# A Nanobody on the Acidic Helix of a YolD-like Protein

The surface at issue belongs to a YolD-like protein from *Acholeplasma laidlawii*; the chain shown may be one domain of it. The binder, a nanobody, lies across a helix that offers two kinds of chemistry. Glu42, Glu46 and Asp49 supply negative charge, while Leu45, Met48, Met52 and Ile56 supply greasy surface, with Lys53 among them. Beside the helix, a strand region adds Leu82, Glu84 and Arg87, and a loop carries Glu39.

Read every structure and every change in binding below as a computed prediction, not a measurement.

Target sequence: MRPYTDRGIIKYSPFDGLAGFVDMMQELRYRLNKKPKPELQEDKLEDMDRIMKSAIQDNKQVTIMYLDDGYVYEYKGFITKLDEINRLLFIDKIKYEINNVIDIIIE

Starting binder sequence: QVQLVESGGGLVQAEGSLRLSCLVSGDTDGYGILGWYRQAPGKQREFVARISFFFIIDYADSVRGRFTISKDNSKKTLYLQMGSLQPEDTAVYYCRLKSGGVYWGQGTQVTVSS

Computed backbone of the complex, before any changes:
Amino acid sequence: MRPYTDRGIIKYSPFDGLAGFVDMMQELRYRLNKKPKPELQEDKLEDMDRIMKSAIQDNKQVTIMYLDDGYVYEYKGFITKLDEINRLLFIDKIKYEINNVIDIIIE
Amino acid sequence: QVQLVESGGGLVQAEGSLRLSCLVSGDTDGYGILGWYRQAPGKQREFVARISFFFIIDYADSVRGRFTISKDNSKKTLYLQMGSLQPEDTAVYYCRLKSGGVYWGQGTQVTVSS
């Protein structure tokens, strides 16, 4: 299906249409490539707890993997705070929602 | 020597809410996976929700969005806030701790009337 936006007096041109088509295809690709949050089985939760305990106790650098809007990102840093009430994990000065963290490893 | 004691069960109308509590006592360092399981009459015990020591949570699909698991490490208490309850949620609810071994509470009855 060819993308087209009705903008009144603006005529379709090859460059306008190509740019609009590329934008639509990029948005579609972005939406279609979103991944659901993986199910974290009990063994994985135990592993993540053990790693977090070790990293906090020994002040070790960790790499976290987190999900944001269907995409997985990584950050490497030190755990500086755990806010139990708001369920936030602070890595260096950055706060992460614990529910979005899907993996953690020690570097 | 770990003991788990559930409370907060009872009779509630459909669409109602209940909050279950589980007091964890005994010789534990607090590490482990806490969870809620339930068993309806004539059925096998099924997973409801679990929470890790560092507050990583997983839910069964049947309760996702309606139930909220939480805990308070200072009170050694696990909670389950149950909302939008339906008759199908009627069961004995059990608290479970996995920490080297597996420990179960004695359960608390939840009955949801239509």

Binder residues are numbered sequentially along the chain shown, not by an antibody scheme. In the starting model, the second binding loop (CDR2) supplies most of the contacts. Phe54 reaches Asp49, Met52, Lys53, Ile56 and Leu82, and its neighbors spread toward the strand. From the third loop (CDR3), Arg96 and Lys98 form salt bridges with Glu42 and Glu46. Each variant below is compared with the incumbent, the best design so far.

## I33L

Ile33, in the first binding loop (CDR1), sits against Glu42, Leu45 and Glu46 of the target. The substitution I33L exchanges one branched aliphatic side chain for another of the same size.

With Leu33 in place, the binder plausibly binds the target about the same, by prediction, and the incumbent stays. Leu33 touches the same three residues. The likely reason is that bulk and greasiness are both preserved.

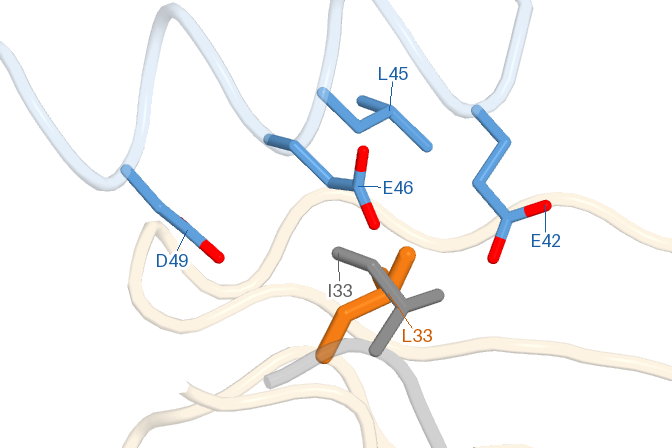
Close-up of I33L, with the old side chain in gray, the new one in orange and target residues Glu42, Leu45, Glu46 and Asp49 in blue. Each close-up shows one of several predicted models, with close polar atoms joined by dashes; the description keeps to bonds found in a majority of the models.

## F55L

Phe55 in CDR2 lies against Leu82 and Glu84 on the target's strand side. F55L keeps the residue nonpolar but removes the aromatic ring.

The variant shows essentially unchanged predicted binding, so Phe55 remains in the incumbent. Leu55 keeps both contacts, adds Arg87 and Ile98, and gains a hydrogen bond from its backbone to Arg87. Elsewhere, the binder's Asn73 hydrogen-bonds to Glu84. These extra contacts bring no predicted gain, and the model does not show why.

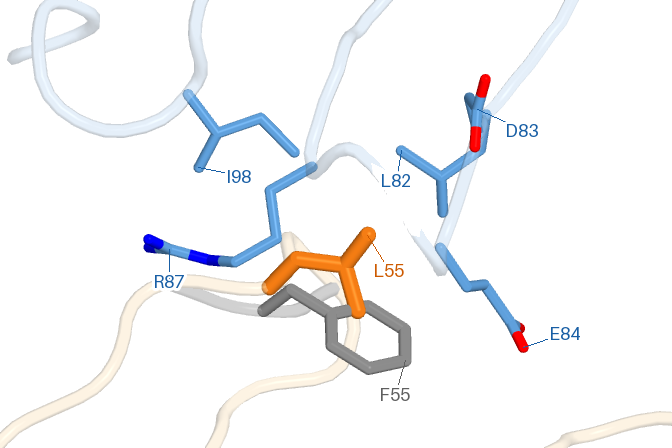
Close-up of F55L near target residues Leu82, Asp83, Glu84, Arg87 and Ile98.

## S52K

Ser52 in CDR2 is a small polar residue that hydrogen-bonds to the target's Asp49. S52K puts a long, positively charged side chain in its place, opposite that acidic partner.

Predicted affinity is greatly diminished versus the incumbent, which keeps Ser52. The model gives no reliable placement for Lys52, so its contacts cannot be read. Opposite charge is evidently not sufficient here; the much larger side chain may simply be too big for the space serine occupies.

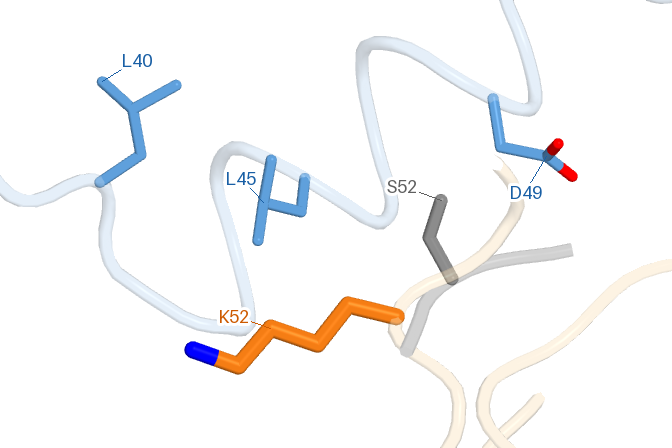
Close-up of S52K near target residues Leu40, Leu45 and Asp49.

## F54Y and F55P

Two neighboring CDR2 residues change together. Phe54 rests against Asp49, Met52, Lys53, Ile56 and Leu82, and its backbone hydrogen-bonds to Asp49. Phe55 contacts Leu82 and Glu84. F54Y adds a hydroxyl to the first ring, and F55P replaces the second with a compact, rigid residue.

The modeled interaction between the target and this variant suffers badly, and neither substitution is kept. No dependable position emerges for either new residue. Proline's restricted backbone may disturb the loop, but the pair does not separate its effect from that of tyrosine.

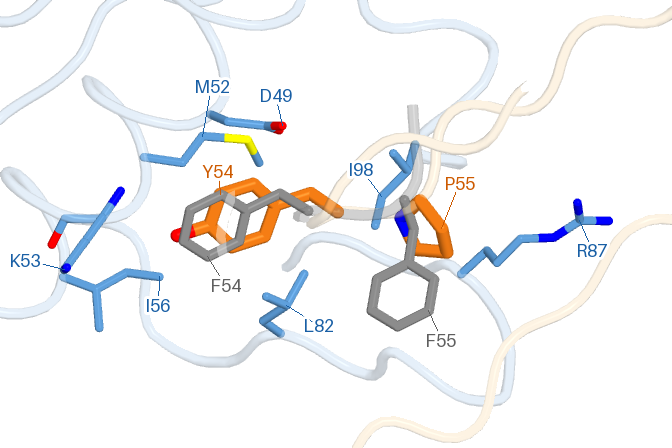
Close-up of F54Y and F55P near target residues Asp49, Met52, Lys53, Ile56, Leu82, Arg87 and Ile98.

## I57T

Ile57, toward the end of CDR2, has one listed partner, the target's Arg87. I57T replaces this greasy side chain with a smaller one carrying a hydroxyl.

The binder now plausibly binds the target much better, by prediction, and I57T enters the incumbent. Thr57 hydrogen-bonds to Asn99, while its backbone hydrogen-bonds to Lys37. Nearby, Arg50 now reaches Gln41, Ser52 touches Leu45, and Asp58 rests against Glu39. The likely reason is that a polar side chain suits these polar neighbors better than isoleucine does.

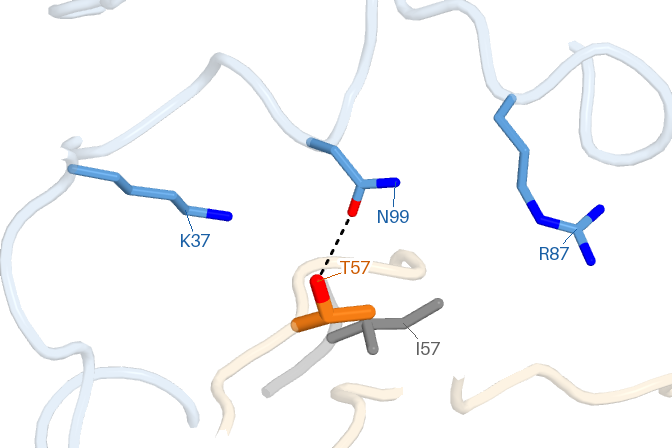
Close-up of I57T near target residues Lys37, Arg87 and Asn99.

## R50K and F54Y

Arg50 in CDR2 spans the target's Gln41, Glu42 and Leu45. Phe54 keeps its broad contact with Asp49, Met52, Lys53, Ile56 and Leu82. R50K retains the positive charge on a differently shaped side chain, and F54Y again adds a hydroxyl.

This variant shows poorer predicted binding, and the incumbent stands. Lys50 hydrogen-bonds to the backbone of Leu40 but otherwise touches only Leu45. Tyr54 reproduces every contact of Phe54, including the backbone hydrogen bond, while Asp58 loses Leu40. The reduced reach at position 50 may contribute, though the hydroxyl at 54 cannot be cleared of blame.

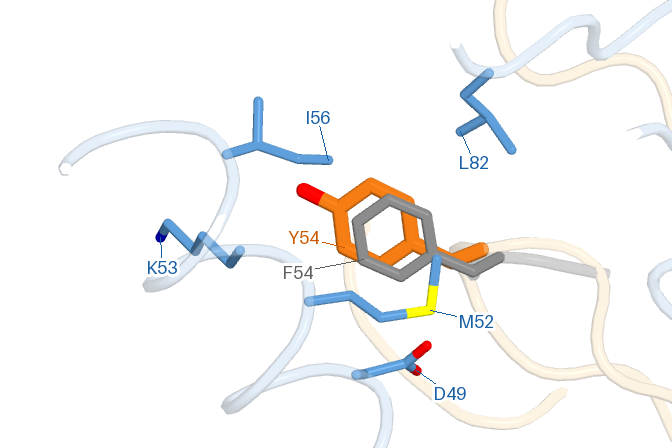
Close-up of F54Y near target residues Asp49, Met52, Lys53, Ile56 and Leu82.

## R50L and F55I

Arg50 again starts from Gln41, Glu42 and Leu45, and Phe55 now lies against Glu84, Arg87 and Ile98. R50L removes a positive charge, and F55I trades an aromatic ring for a branched aliphatic chain.

Predicted affinity is greatly diminished versus the incumbent, which is retained. Leu50 loses Gln41. Ile55 holds all three of its contacts and adds a backbone hydrogen bond to Arg87. Around them, Tyr37 gains a hydrogen bond to Glu42, and the backbone of Thr57 switches its bond from Lys37 to Asn99. Ser52 loses Leu45, Ile56 loses Met48, and Asp58 comes near Glu39, which carries the same charge. Losing a positive charge beside Glu42 is a plausible cost, but the two substitutions are not separated.

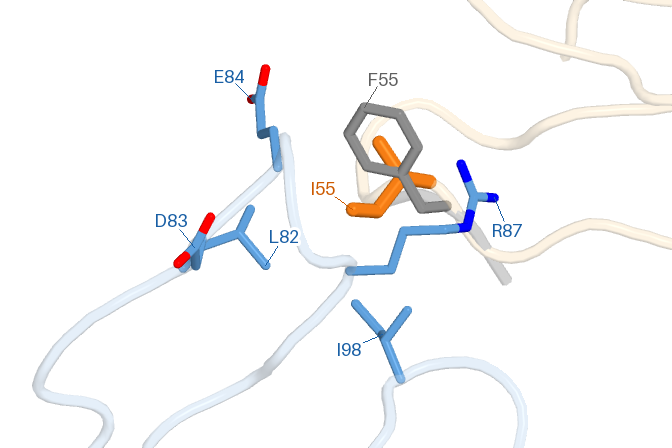
Close-up of F55I near target residues Leu82, Asp83, Glu84, Arg87 and Ile98.

## S52L and D58G

Ser52 hydrogen-bonds to the target's Asp49 and touches Leu45. Asp58, at the far end of CDR2, rests against Glu39 and Leu40. S52L installs a larger, greasy side chain, while D58G removes a side chain altogether.

The modeled interaction suffers severely, and both original residues stay. Neither Leu52 nor Gly58 has a placement that can be trusted. As with lysine at position 52, a side chain larger than serine may be hard to accommodate, but the loss of Asp58 could matter as well.

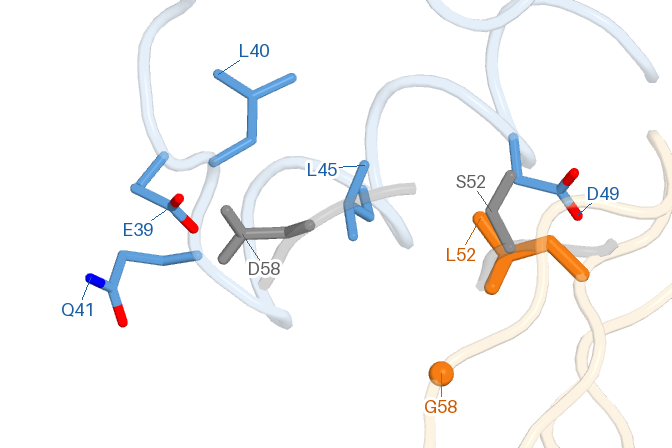
Close-up of S52L and D58G near target residues Glu39, Leu40, Gln41, Leu45 and Asp49.

## F53Y and Y59L

Phe53 in CDR2 meets the target through a backbone hydrogen bond to Asp49. Tyr59, just beyond the loop's main contacts, has no steady target partner. F53Y adds a hydroxyl, and Y59L replaces an aromatic residue with an aliphatic one.

With both in place, the binder plausibly binds the target better, by prediction, and the pair joins the incumbent. Tyr53 keeps the same backbone hydrogen bond, and Leu59 still has no steady contact. The listed contacts therefore do not explain the gain, nor do they show which substitution provides it.

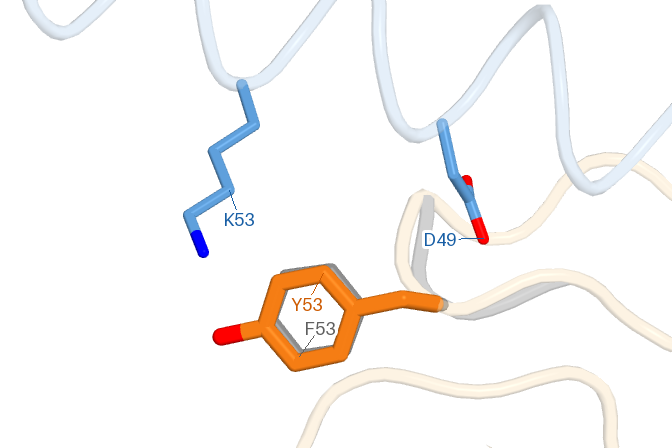
Close-up of F53Y near target residues Asp49 and Lys53.

## I33T and F55I

Ile33 still sits against Glu42, Leu45 and Glu46, and Phe55 against Glu84 and Ile98. I33T introduces a smaller, more polar side chain, and F55I again replaces the ring with a branched aliphatic one.

The variant shows much poorer predicted binding and is set aside. Thr33 retains only Glu42, whereas Ile55 keeps its partners and adds Arg87. Asp58 approaches like-charged Glu39, and Asn73 gains a hydrogen bond to Glu84. Lost greasy contact with Leu45 probably hurts, although the joint change leaves the share of each substitution open.

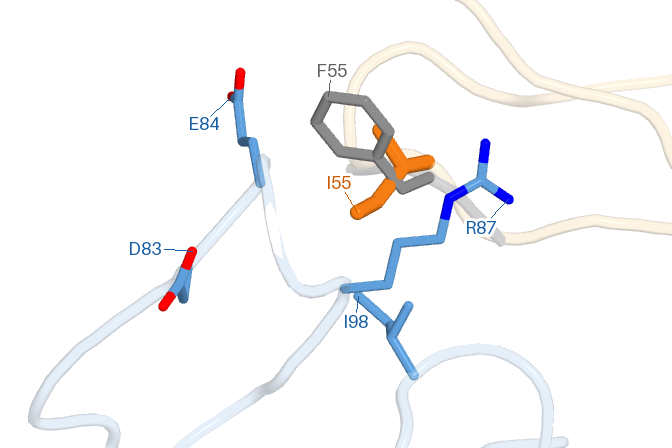
Close-up of F55I near target residues Asp83, Glu84, Arg87 and Ile98.

## R96H

Arg96 in CDR3 forms a salt bridge with the target's Glu42. R96H substitutes a shorter side chain that is less reliably charged.

Predicted affinity is about what it was for the incumbent, which keeps Arg96. His96 makes only glancing contact with Glu42, and the salt bridge is gone. Why its loss costs so little is not clear from the contacts.

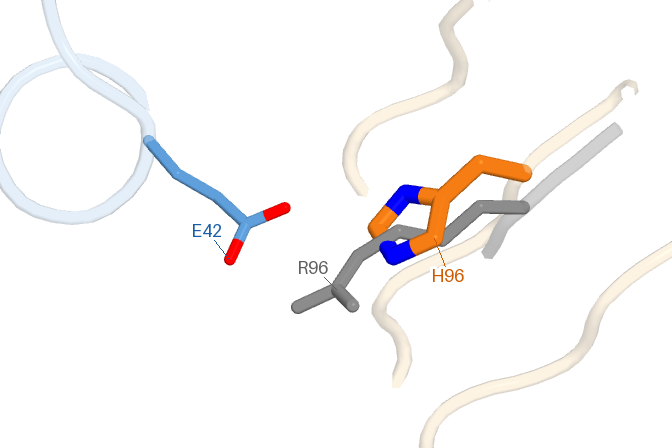
Close-up of R96H near target residue Glu42.

## I33E and F54Y

Ile33 contacts Glu42, Leu45 and Glu46; Phe54 covers Asp49, Met52, Lys53, Ile56 and Leu82. I33E places a negative charge in CDR1, and F54Y adds a hydroxyl in CDR2.

The modeled interaction suffers greatly, and the incumbent is unchanged. Glu33 still touches Glu42 but now lies close to two like charges, Glu42 and Glu46. Tyr54 matches all the contacts of Phe54. Ile56 gains Met52, Asp58 gains Leu45 but nears Glu39, and Arg50 loses Gln41. Repulsion between acids is the likeliest cause, though F54Y accompanies it.

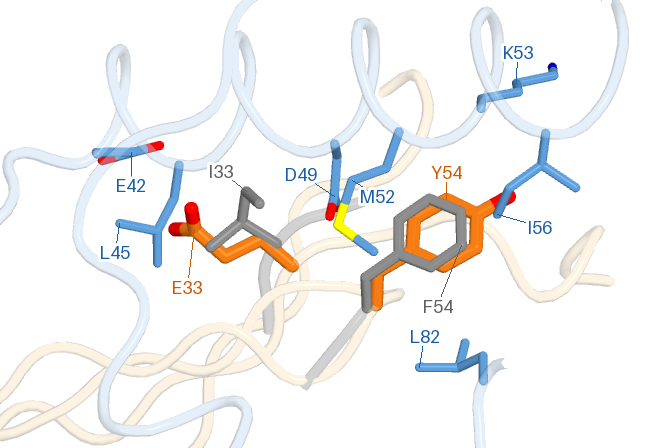
Close-up of I33E and F54Y near target residues Glu42, Leu45, Asp49, Met52, Lys53, Ile56 and Leu82.

## F55Y

Phe55 lies against the target's Glu84 and Ile98. F55Y preserves the aromatic ring and adds a hydroxyl.

The binder plausibly binds the target better with Tyr55, by prediction, and the substitution is carried forward. Tyr55 keeps both contacts, adds Arg87, and hydrogen-bonds to Glu84. The likely advantage is that the ring still covers greasy surface while the hydroxyl offers Glu84 a polar partner.

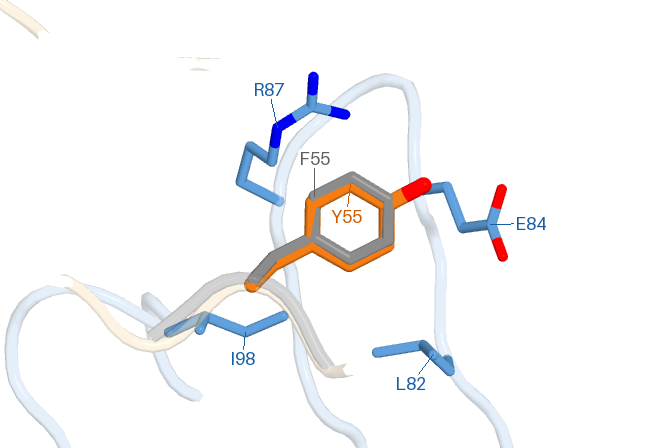
Close-up of F55Y near target residues Leu82, Glu84, Arg87 and Ile98.

## F54I

Phe54 touches Asp49, Met52, Lys53, Ile56 and Leu82, with a backbone hydrogen bond to Asp49. F54I, made alone, replaces the ring with a smaller aliphatic side chain.

This variant shows much poorer predicted binding, so Phe54 stays. Ile54 keeps the backbone hydrogen bond but rests against only Met52 and Leu82. Arg50 also loses Gln41, and Asp58 loses its hydrogen bond to the backbone of Leu40. The smaller side chain probably covers too little of this surface.

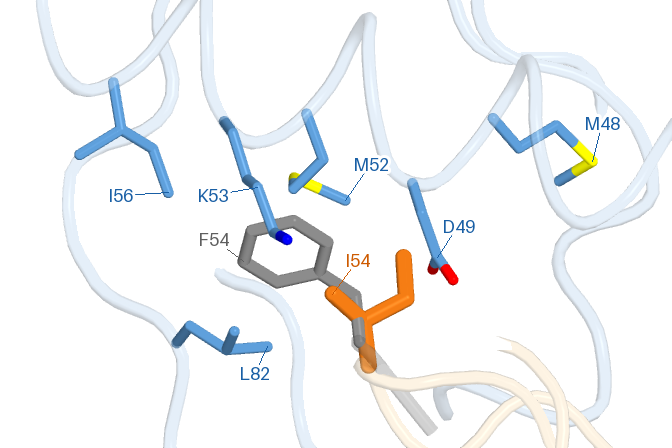
Close-up of F54I near target residues Met48, Asp49, Met52, Lys53, Ile56 and Leu82.

## T28I

Thr28 lies in CDR1 but has no steady contact with the target. T28I replaces its hydroxyl-bearing side chain with a greasy one.

Predicted affinity is retained at about the incumbent's level, and Thr28 stays. Ile28 also finds no steady partner, which fits a position outside the working interface.

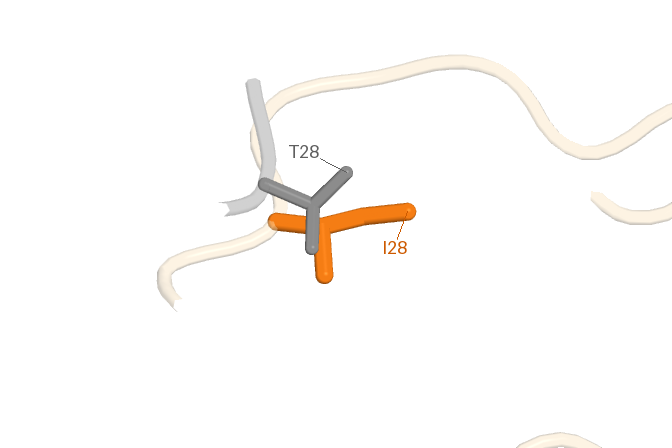
Close-up of T28I, where no target residue is close enough to be drawn.

## Y31F and F54L

Tyr31 in CDR1 sits against the target's Lys53, and Phe54 makes its usual wide contact across the helix and Leu82. Y31F removes a hydroxyl, while F54L replaces a ring with an aliphatic side chain.

The modeled interaction suffers greatly, and neither substitution is adopted. Phe31 still touches Lys53, but Leu54 keeps only Met52 and loses the backbone hydrogen bond to Asp49. Arg50 loses Gln41 and the backbone of Leu40, and Ser52 loses its bond to Asp49. New contacts, an Asp29 salt bridge with Lys53 and Lys98 against Glu46, do not compensate. Reduced coverage at 54 is the likely main cost, with Y31F untested alone.

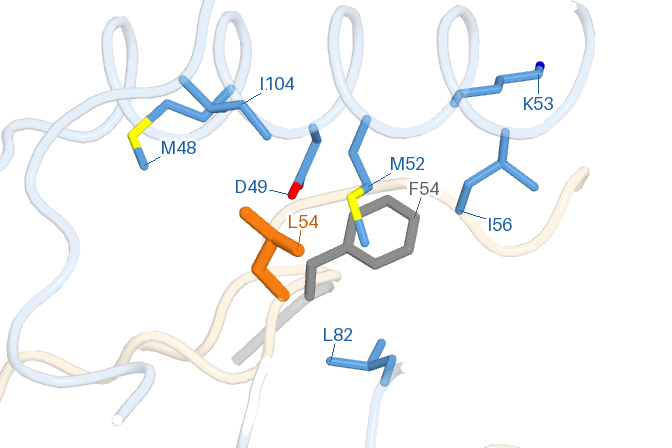
Close-up of F54L near target residues Met48, Asp49, Met52, Lys53, Ile56, Leu82 and Ile104.

## I33W and I56V

Ile33 rests against Glu42, Leu45 and Glu46, while Ile56 in CDR2 reaches Leu45, Met48 and Ile98. I33W introduces a large aromatic side chain, and I56V trims a greasy one slightly.

With both in place, the binder plausibly binds the target much worse, by prediction, and the incumbent remains. The model cannot position either new residue with confidence. Tryptophan may be too bulky for the site, but the contribution of I56V is unknown.

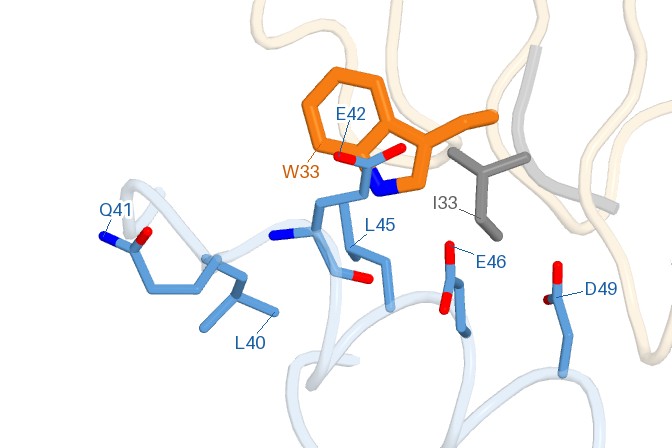
Close-up of I33W near target residues Leu40, Gln41, Glu42, Leu45, Glu46 and Asp49.

## The Best Design

The overall best is the incumbent carrying I57T, F53Y, Y59L and F55Y. Its predicted binding is far better than that of the starting design.

Final binder sequence: QVQLVESGGGLVQAEGSLRLSCLVSGDTDGYGILGWYRQAPGKQREFVARISYFYITDLADSVRGRFTISKDNSKKTLYLQMGSLQPEDTAVYYCRLKSGGVYWGQGTQVTVSS

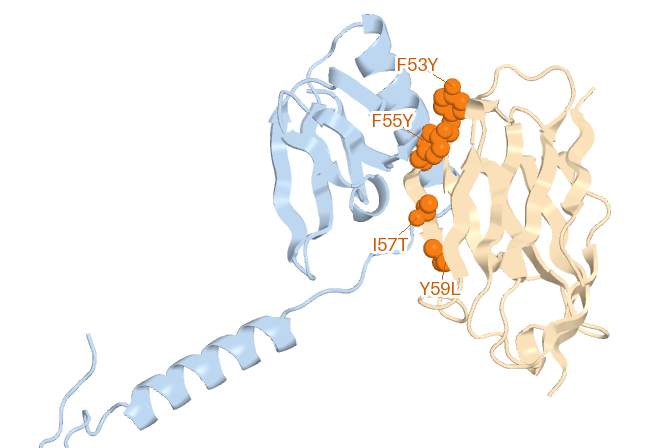
The whole final complex, with the target in pale blue, the binder in pale orange and the side chains that differ from the start as orange spheres.

## What This Target Wants from a Binder

The predictions favor a CDR2 that combines broad greasy contact with well-placed polar groups. Position 54 is the clearest anchor: it wants phenylalanine over Met52, Ile56 and Leu82. Isoleucine alone is predicted to be far worse, and leucine fails in company. Tyrosine keeps the contacts but appears only in losing combinations, so its own effect is unresolved.

At 55, tyrosine is favored, combining a ring with a hydrogen bond to Glu84. Leucine roughly matches phenylalanine in the starting design; isoleucine and proline appear only in poor pairs. At 57, threonine is strongly favored over isoleucine near Lys37 and Asn99. Tyr53 and Leu59 are favored as a pair, with no way to divide the credit.

Position 52 favors small, polar serine beside Asp49; lysine alone is strongly disfavored. At 33, isoleucine or leucine suits Leu45, while threonine, glutamate and tryptophan all occur in losing pairs. An acid there also faces Glu42 and Glu46, a clash of charge best avoided. Arginine at 50 is the safer choice, though its replacements were never tested alone.

Not every visible contact deserves equal protection. Arg96 can become histidine with little predicted cost despite its salt bridge, and position 28 appears indifferent to the change tried. The predictions favor preserving the cover at 54 and the small residue at 52, then seeking polar partners around the edge.